How does a small helical protein cover a greasy patch that has charges along its rim? The target here, a GAF domain-containing protein from Hyphomicrobiales, offers a helical surface of alanine, leucine, methionine and valine, bordered by arginines and carboxylates. A binder has to displace water from the nonpolar groups without leaving the charged ones buried and unpaired.

Target sequence: MDDLATPAFLALCNMLERRAGLRYATVLSFVERDGVVHGRRDFTTVPDVYPTGTLKPLPQDEWLDKICRRHQMHVANGADAIRAAYPDHDTVFALGAARLANFPIVIDGRCRAIFNVAQADRDDWEALAVEAVDAGAVIARLLQY

Starting minibinder, 63 residues: DEYLKQEKKDAKRLMEILARAAKVENGEVEGVDPEEEYRKLEEEFWDILDKMVERDKERAANQ

Predicted starting complex, target first:
Amino acid sequence: MDDLATPAFLALCNMLERRAGLRYATVLSFVERDGVVHGRRDFTTVPDVYPTGTLKPLPQDEWLDKICRRHQMHVANGADAIRAAYPDHDTVFALGAARLANFPIVIDGRCRAIFNVAQADRDDWEALAVEAVDAGAVIARLLQY
Amino acid sequence: DEYLKQEKKDAKRLMEILARAAKVENGEVEGVDPEEEYRKLEEEFWDILDKMVERDKERAANQ
Repeated sequence: MDDLATPAFLALCNMLERRAGLRYATVLSFVERDGVVHGRRDFTTVPDVYPTGTLKPLPQDEWLDKICRRHQMHVANGADAIRAAYPDHDTVFALGAARLANFPIVIDGRCRAIFNVAQADRDDWEALAVEAVDAGAVIARLLQY
Repeated sequence: DEYLKQEKKDAKRLMEILARAAKVENGEVEGVDPEEEYRKLEEEFWDILDKMVERDKERAANQ
């Protein structure tokens, strides 16, 4: 993870945009503050909206447990799923996203960060959504070595 | 054993591709047509990543 430079991250995201309709991507690492787990944004394709360095409190529920303890990805397909899962859903919609996926970055058996991928809604959405999820899962594992 | 060896090789190449693609995009690579070089890098990136995804699916199916 420490070896992924911002220009390489942006190149990856440009390739994902062309291949799979990516609207934005971020990487969050963890900071605990007053008993609440926060995400510190280490990488972003949309710094005017989601800047680096900002702390975002994470849901302290099954979402966090699924990703951080069980090392499982979370996928929210469509506006209703995004609205139900993410308090900042209006910002997500304003960026043109219709699908949001969160991939754990696991290093030495511990979840150290979350790779977040947001995709557009298109006529071929289902095929693009599958490709982005499959690619995202592999990419998250690359960041582990 | 062979799976892990191929995974490491592919991961290393993907990171090299991304680093070079970033340099091409920033105008930092001379002696090449930047549009053609980027196209080649992107084609190789997806070729490798698609193969990694397929190997993951095959490995999961055998568990």

All structures and binding effects described here are predicted by computation, and none has been measured.

The binder presents two helices. In helix 1, Leu18 rests on target Ala11, Leu12 and Met15, while Glu25 hydrogen-bonds to target Asn14. In helix 2, Phe45 and Trp46 together cover target Leu12, Met15 and Leu16, while Glu42 and Asp50 pair with target Arg18 and Arg19. Every mutation is in the binder, and each design is built from and compared with the current lead, initially this starting sequence.

The first design, with Leu18→Tyr, Tyr38→Phe and Asp50→Trp, is predicted to impair binding severely. It enlarges a packed leucine and removes the groups that bond to target Arg18 and Arg19. No reliable complex emerges, so crowding and lost polar contacts are only possible causes.

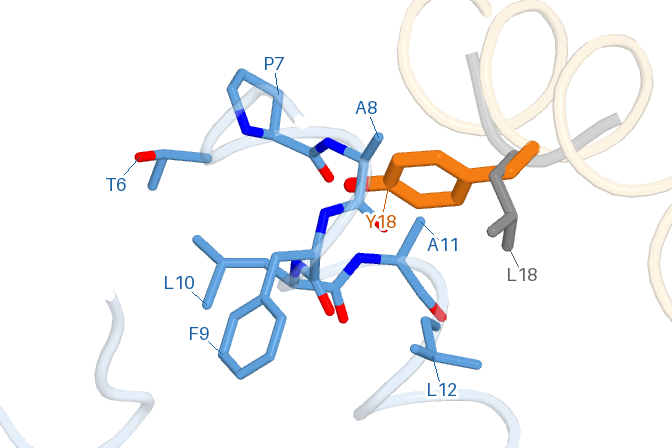
Leu18→Tyr is overlaid on the earlier pose near target Ala8, Ala11 and Leu12, with the old side chain gray, the new one orange and target residues blue. Only one of the repeated predictions is pictured each time, with dashes for its possible hydrogen bonds; the discussion ignores those that don't recur across predictions.

Combining Met15→Phe, Tyr38→Phe and Trp46→Tyr gives a much poorer predicted binder. Binder Met15 only grazed target Leu4, whereas the phenylalanine lies against target Arg141, Leu142 and Tyr145. However, Phe38 cannot hydrogen-bond to target Arg18, and the smaller Tyr46 no longer reaches target Leu16. These losses may outweigh the new packing.

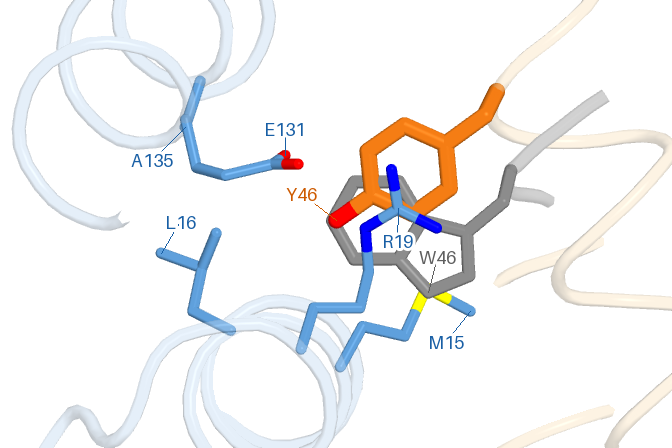
Trp46→Tyr is shown with target Met15, Leu16 and Arg19.

Ala11→Lys, Trp46→Met and Asp50→Gln together are expected to hurt badly. Binder position 11 loses its contact with target Tyr145, Met46 trades target Leu16 and Arg19 for Leu12, and neutral Gln50 gives up the salt bridge to target Arg19. The binder shifts, pulling its Leu18 off target Leu12 and Met15.

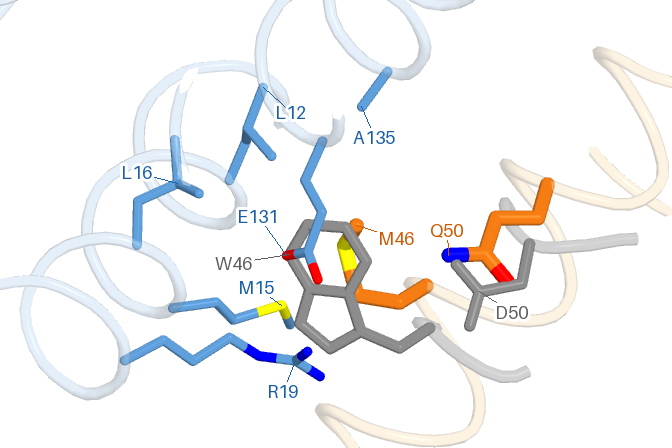
Trp46→Met and Asp50→Gln appear beside target Leu12, Met15, Leu16 and Arg19.

A design with Leu14→Phe, Leu18→Val and Tyr38→Met underperforms by a wide margin in silico. In a shifted pose, Phe14 gains packing against target Ile139 and Leu142. But the shorter Val18 sits on target Pro7 and Ala8, away from Leu12 and Met15, and binder Met38 finds no steady partner. Contact gained at the edge apparently fails to replace contact lost at the centre.

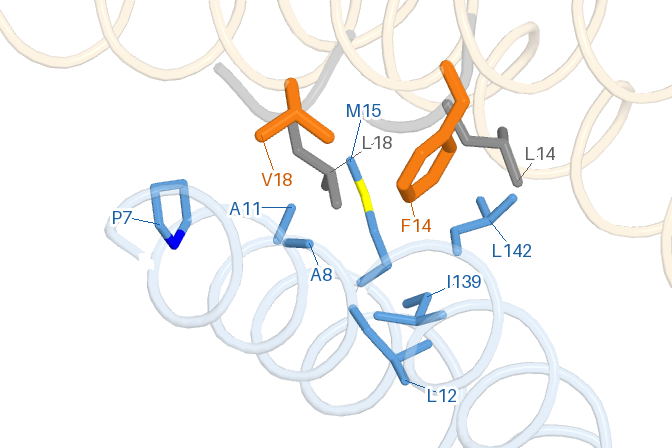
Leu18→Val and Leu14→Phe are drawn with target Pro7, Ala8, Ile139 and Leu142.

The pair Ala21→Glu and Glu42→Asp is predicted to be highly damaging. Both new carboxylates form salt bridges with target Arg18, but the binder moves, and its positions 18, 38 and 42 all lose their packing on target Met15. The extra ion pair seems a poor exchange for that nonpolar cover.

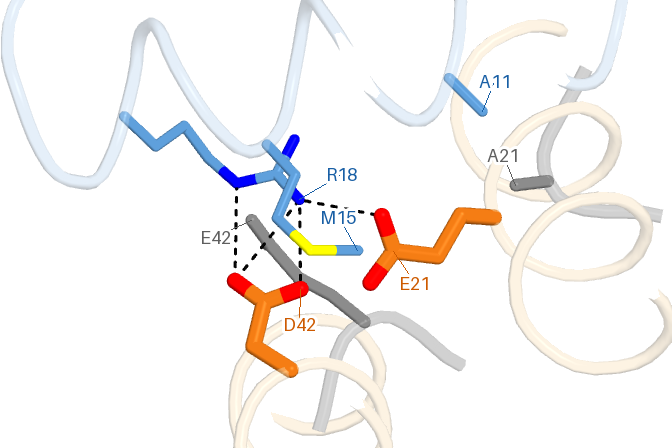
Glu42→Asp and Ala21→Glu are shown near target Ala11, Met15 and Arg18.

With Glu25→Leu and Glu42→Arg, the design is a far poorer predicted binder. Leucine cannot keep the side-chain hydrogen bond to target Asn14, and arginine puts a positive charge where glutamate paired with target Arg18. Repulsion is plausible, although there is no dependable pose to confirm it.

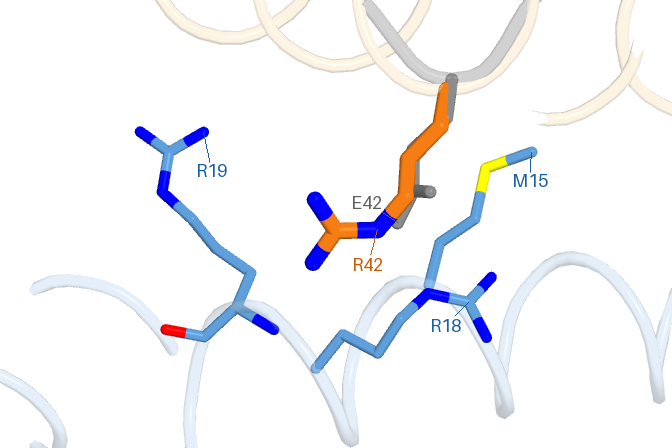
Glu42→Arg is overlaid on the earlier pose beside target Met15, Arg18 and Arg19.

Glu7→Asp with Leu18→Gly is predicted to impair binding. The shorter Asp7 loses the salt bridge to target Arg141, and glycine has no side chain to cover target Leu12 and Met15. The binder resettles, with its Glu25 replacing Glu42 as the partner of target Arg18.

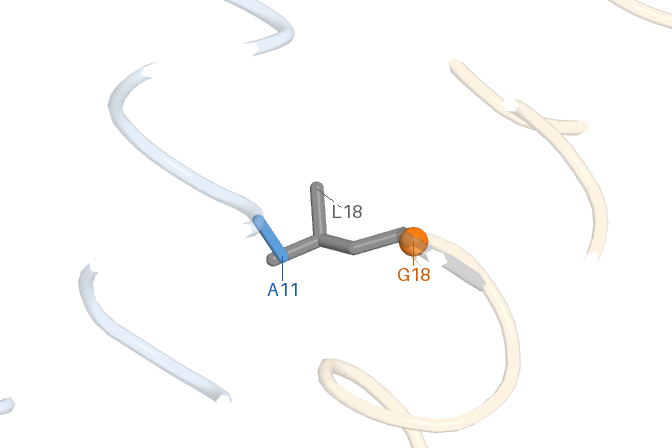
Leu18→Gly is shown by target Ala11, with the old binder laid onto the new pose.

The design carrying Ala11→Gly and Tyr38→Gln outperforms the current lead in silico and replaces it. Local contacts do not explain why: Gly11 gives up packing on target Tyr145, and Gln38 only brushes target Met15 and Arg18, which tyrosine engaged directly. The pose shifts, however, and binder Phe45 now also reaches target Val138. Smaller side chains may let the helices seat better, even though binder Asp50 ends up near the like charge of target Asp134.

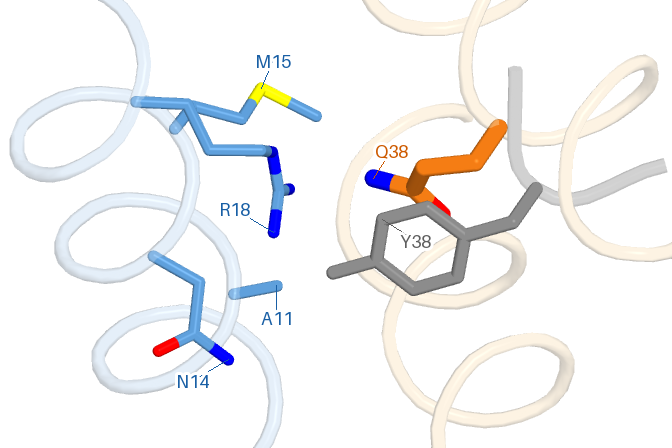
Tyr38→Gln appears with target Ala11, Asn14, Met15 and Arg18.

On this new background, Glu42→Asp and Val53→Asn are predicted to be tolerated, with no clear gain, and are not kept. Asp42 preserves the salt bridge to target Arg18 and the packing on target Met15. Asn53 adds a hydrogen bond to target Asp134, which valine simply leaned on. Such a bond may do little more than replace one to water.

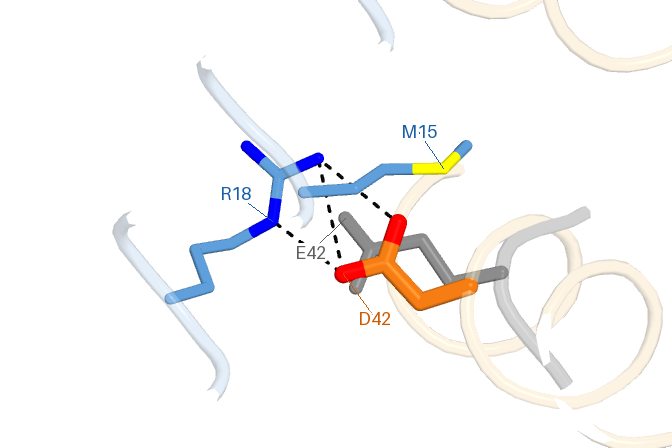
Glu42→Asp is drawn beside target Met15 and Arg18.

Making Glu42→Asp, Leu49→Met and Val53→Asn together leaves predicted binding about level, so the current lead stays. Met49 covers target Asp134 and Val138 as leucine did, and Asp42 still pairs with target Arg18. Asn53 touches target Asp134 without a hydrogen bond. Elsewhere, gains and losses may cancel, as binder Trp46 reaches target Glu131 while Phe45 leaves target Val138.

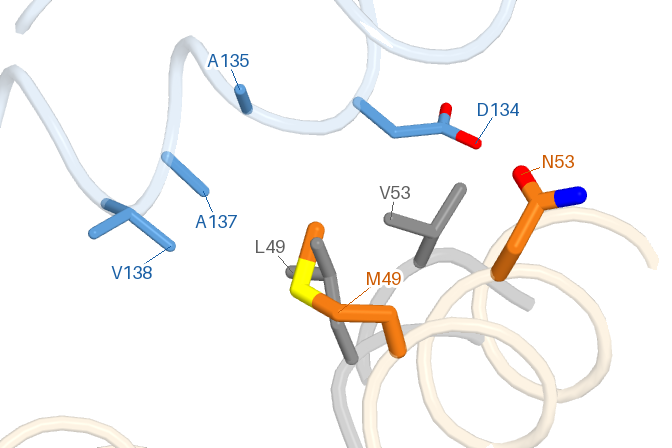
Leu49→Met and Val53→Asn are shown with target Asp134, Ala135 and Val138.

Gly11→Gln, Phe45→Ser and Trp46→Glu are expected to hurt greatly, and the binder cannot be placed with confidence. Glutamine adds bulk near target Arg141, while the two rings that covered target Leu12, Met15, Leu16 and Val138 give way to polar groups. Serine and glutamate are costly to dehydrate and probably suit this oily surface poorly.

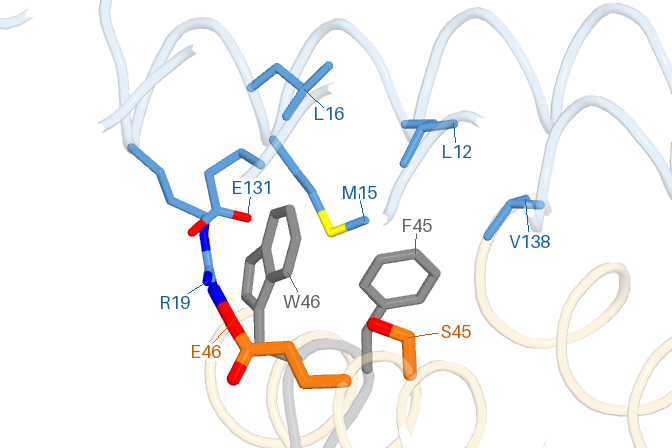
Trp46→Glu and Phe45→Ser appear with target Leu12, Met15, Leu16 and Val138.

Met15→Leu plus Leu49→Met yields a poorer predicted binder. In the current lead, binder Met15 spans target Arg141, Leu142 and Tyr145, but the shorter leucine misses the arginine. Met49 contacts target Ala135 in place of Val138, which binder Phe45 also leaves. Because Met49 was tolerated in another combination, suspicion falls on binder Leu15, though its effect is not isolated.

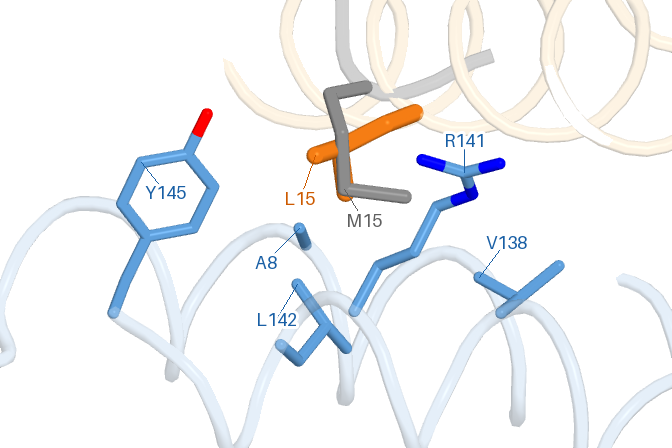
Met15→Leu is shown near target Arg141, Leu142 and Tyr145.

The combination of Leu18→Lys, Glu42→Tyr and Trp46→Leu is predicted to be severely damaging. It introduces a charge facing target Ala8, Ala11, Leu12 and Met15, removes a salt bridge to target Arg18, and shrinks the side chain over target Leu16. Any of these could matter, and no trustworthy pose is available to separate them.

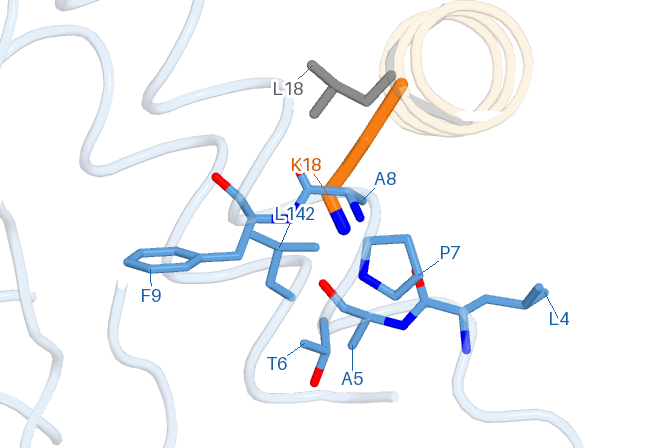
Leu18→Lys is overlaid on the earlier pose near target Pro7, Ala8 and Leu142.

A design with Met15→Ile and Phe45→Tyr underperforms in silico. Both positions keep their partners: target Arg141, Leu142 and Tyr145 for the isoleucine, and target Leu12, Met15 and Val138 for the tyrosine. Those contacts explain little, but the added hydroxyl may sit poorly among nonpolar groups, and neighbouring Trp46 loses its hold on target Leu16.

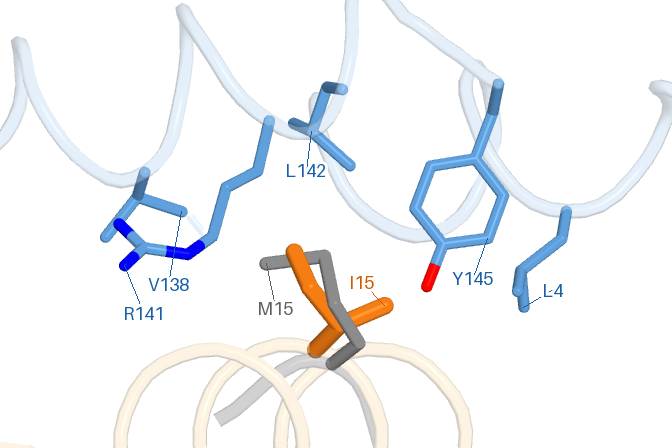
Met15→Ile is drawn with target Val138, Arg141, Leu142 and Tyr145.

Leu14→Gln, Ala22→Ser and Glu42→Asp together are predicted to improve binding, and this design becomes the current lead. Gln14, like the leucine, only skims the target, so a polar group may suit this marginal position. Ser22 stays on target Pro7, and Asp42 retains target Met15 and the Arg18 salt bridge. Binder Gln38 and Trp46 gain packing on target Arg18 and Glu131, respectively. Both gains also appeared in the two Asp42 designs with unchanged predicted binding, so they do not explain the improvement alone.

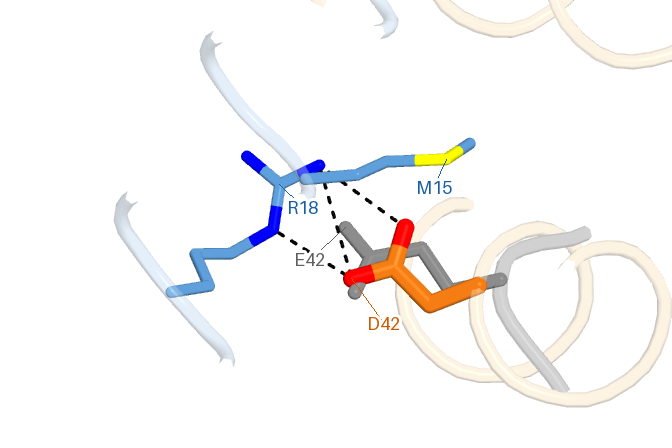
Glu42→Asp appears next to target Met15 and Arg18.

Adding Ser22→Gln, Asp42→Asn and Phe45→Val produces a much poorer predicted binder, with no reliable bound arrangement. Glutamine needs more room beside target Pro7, asparagine lacks the charge that paired with target Arg18, and valine is probably too short to bridge target Leu12, Met15 and Val138.

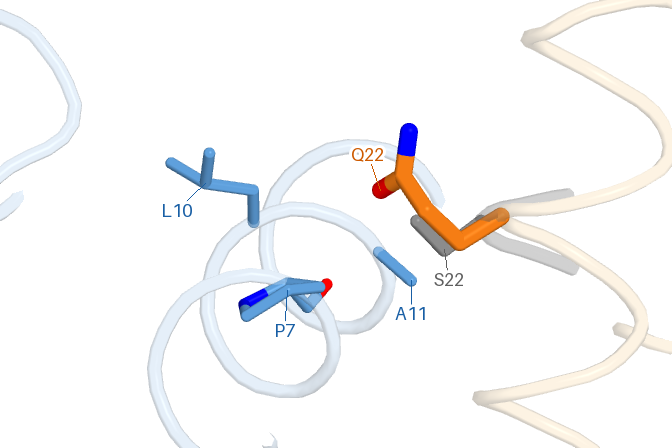
Ser22→Gln is overlaid on the earlier pose by target Pro7, Leu10 and Ala11.

Ala21→Gly with Glu25→Ala is predicted to impair binding sharply. Binder Ala21 hardly met the target, but glycine there may loosen helix 1. Removing Glu25 forfeits both a hydrogen bond to target Asn14 and a salt bridge to target Arg18. The modelled complex is too uncertain to show what replaces them.

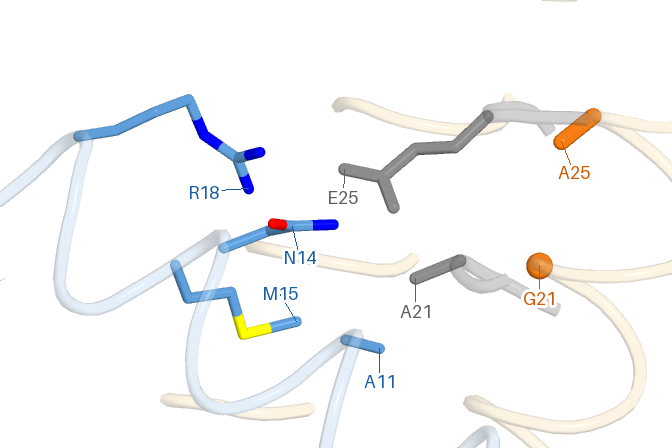
Glu25→Ala and Ala21→Gly are shown with target Ala11, Asn14, Met15 and Arg18.

The best design overall carries Ala11→Gly, Leu14→Gln, Ala22→Ser, Tyr38→Gln and Glu42→Asp. It is a far better predicted binder than the starting sequence, and its interface is modelled with confidence.

Final sequence: DEYLKQEKKDGKRQMEILARASKVENGEVEGVDPEEEQRKLDEEFWDILDKMVERDKERAANQ

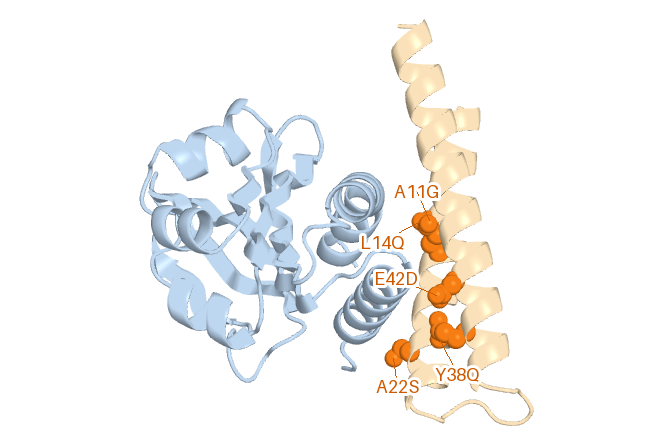
The whole final complex is shown with the target pale blue, the binder pale orange and the side chains that differ from the start as orange spheres.

What does this target want from a binder? Because the mutations came in groups, the preferences at single positions are inferences. The predictions favor a nonpolar core of binder Leu18, Phe45 and Trp46 over target Leu12, Met15, Leu16 and Val138, with the long, flexible binder Met15 reaching target Arg141 and Leu142. Beside that core they favor two acids: Glu25 for target Asn14 and Arg18, and aspartate or glutamate at binder position 42 for the same arginine.

At the margins, the predictions favor small side chains at binder positions 11 and 22 and polar glutamines at 14 and 38. They argue against shrinking the core residues or making them polar, neutralizing or reversing the two acids, and adding peripheral contacts at the cost of cover over the central hydrophobic patch.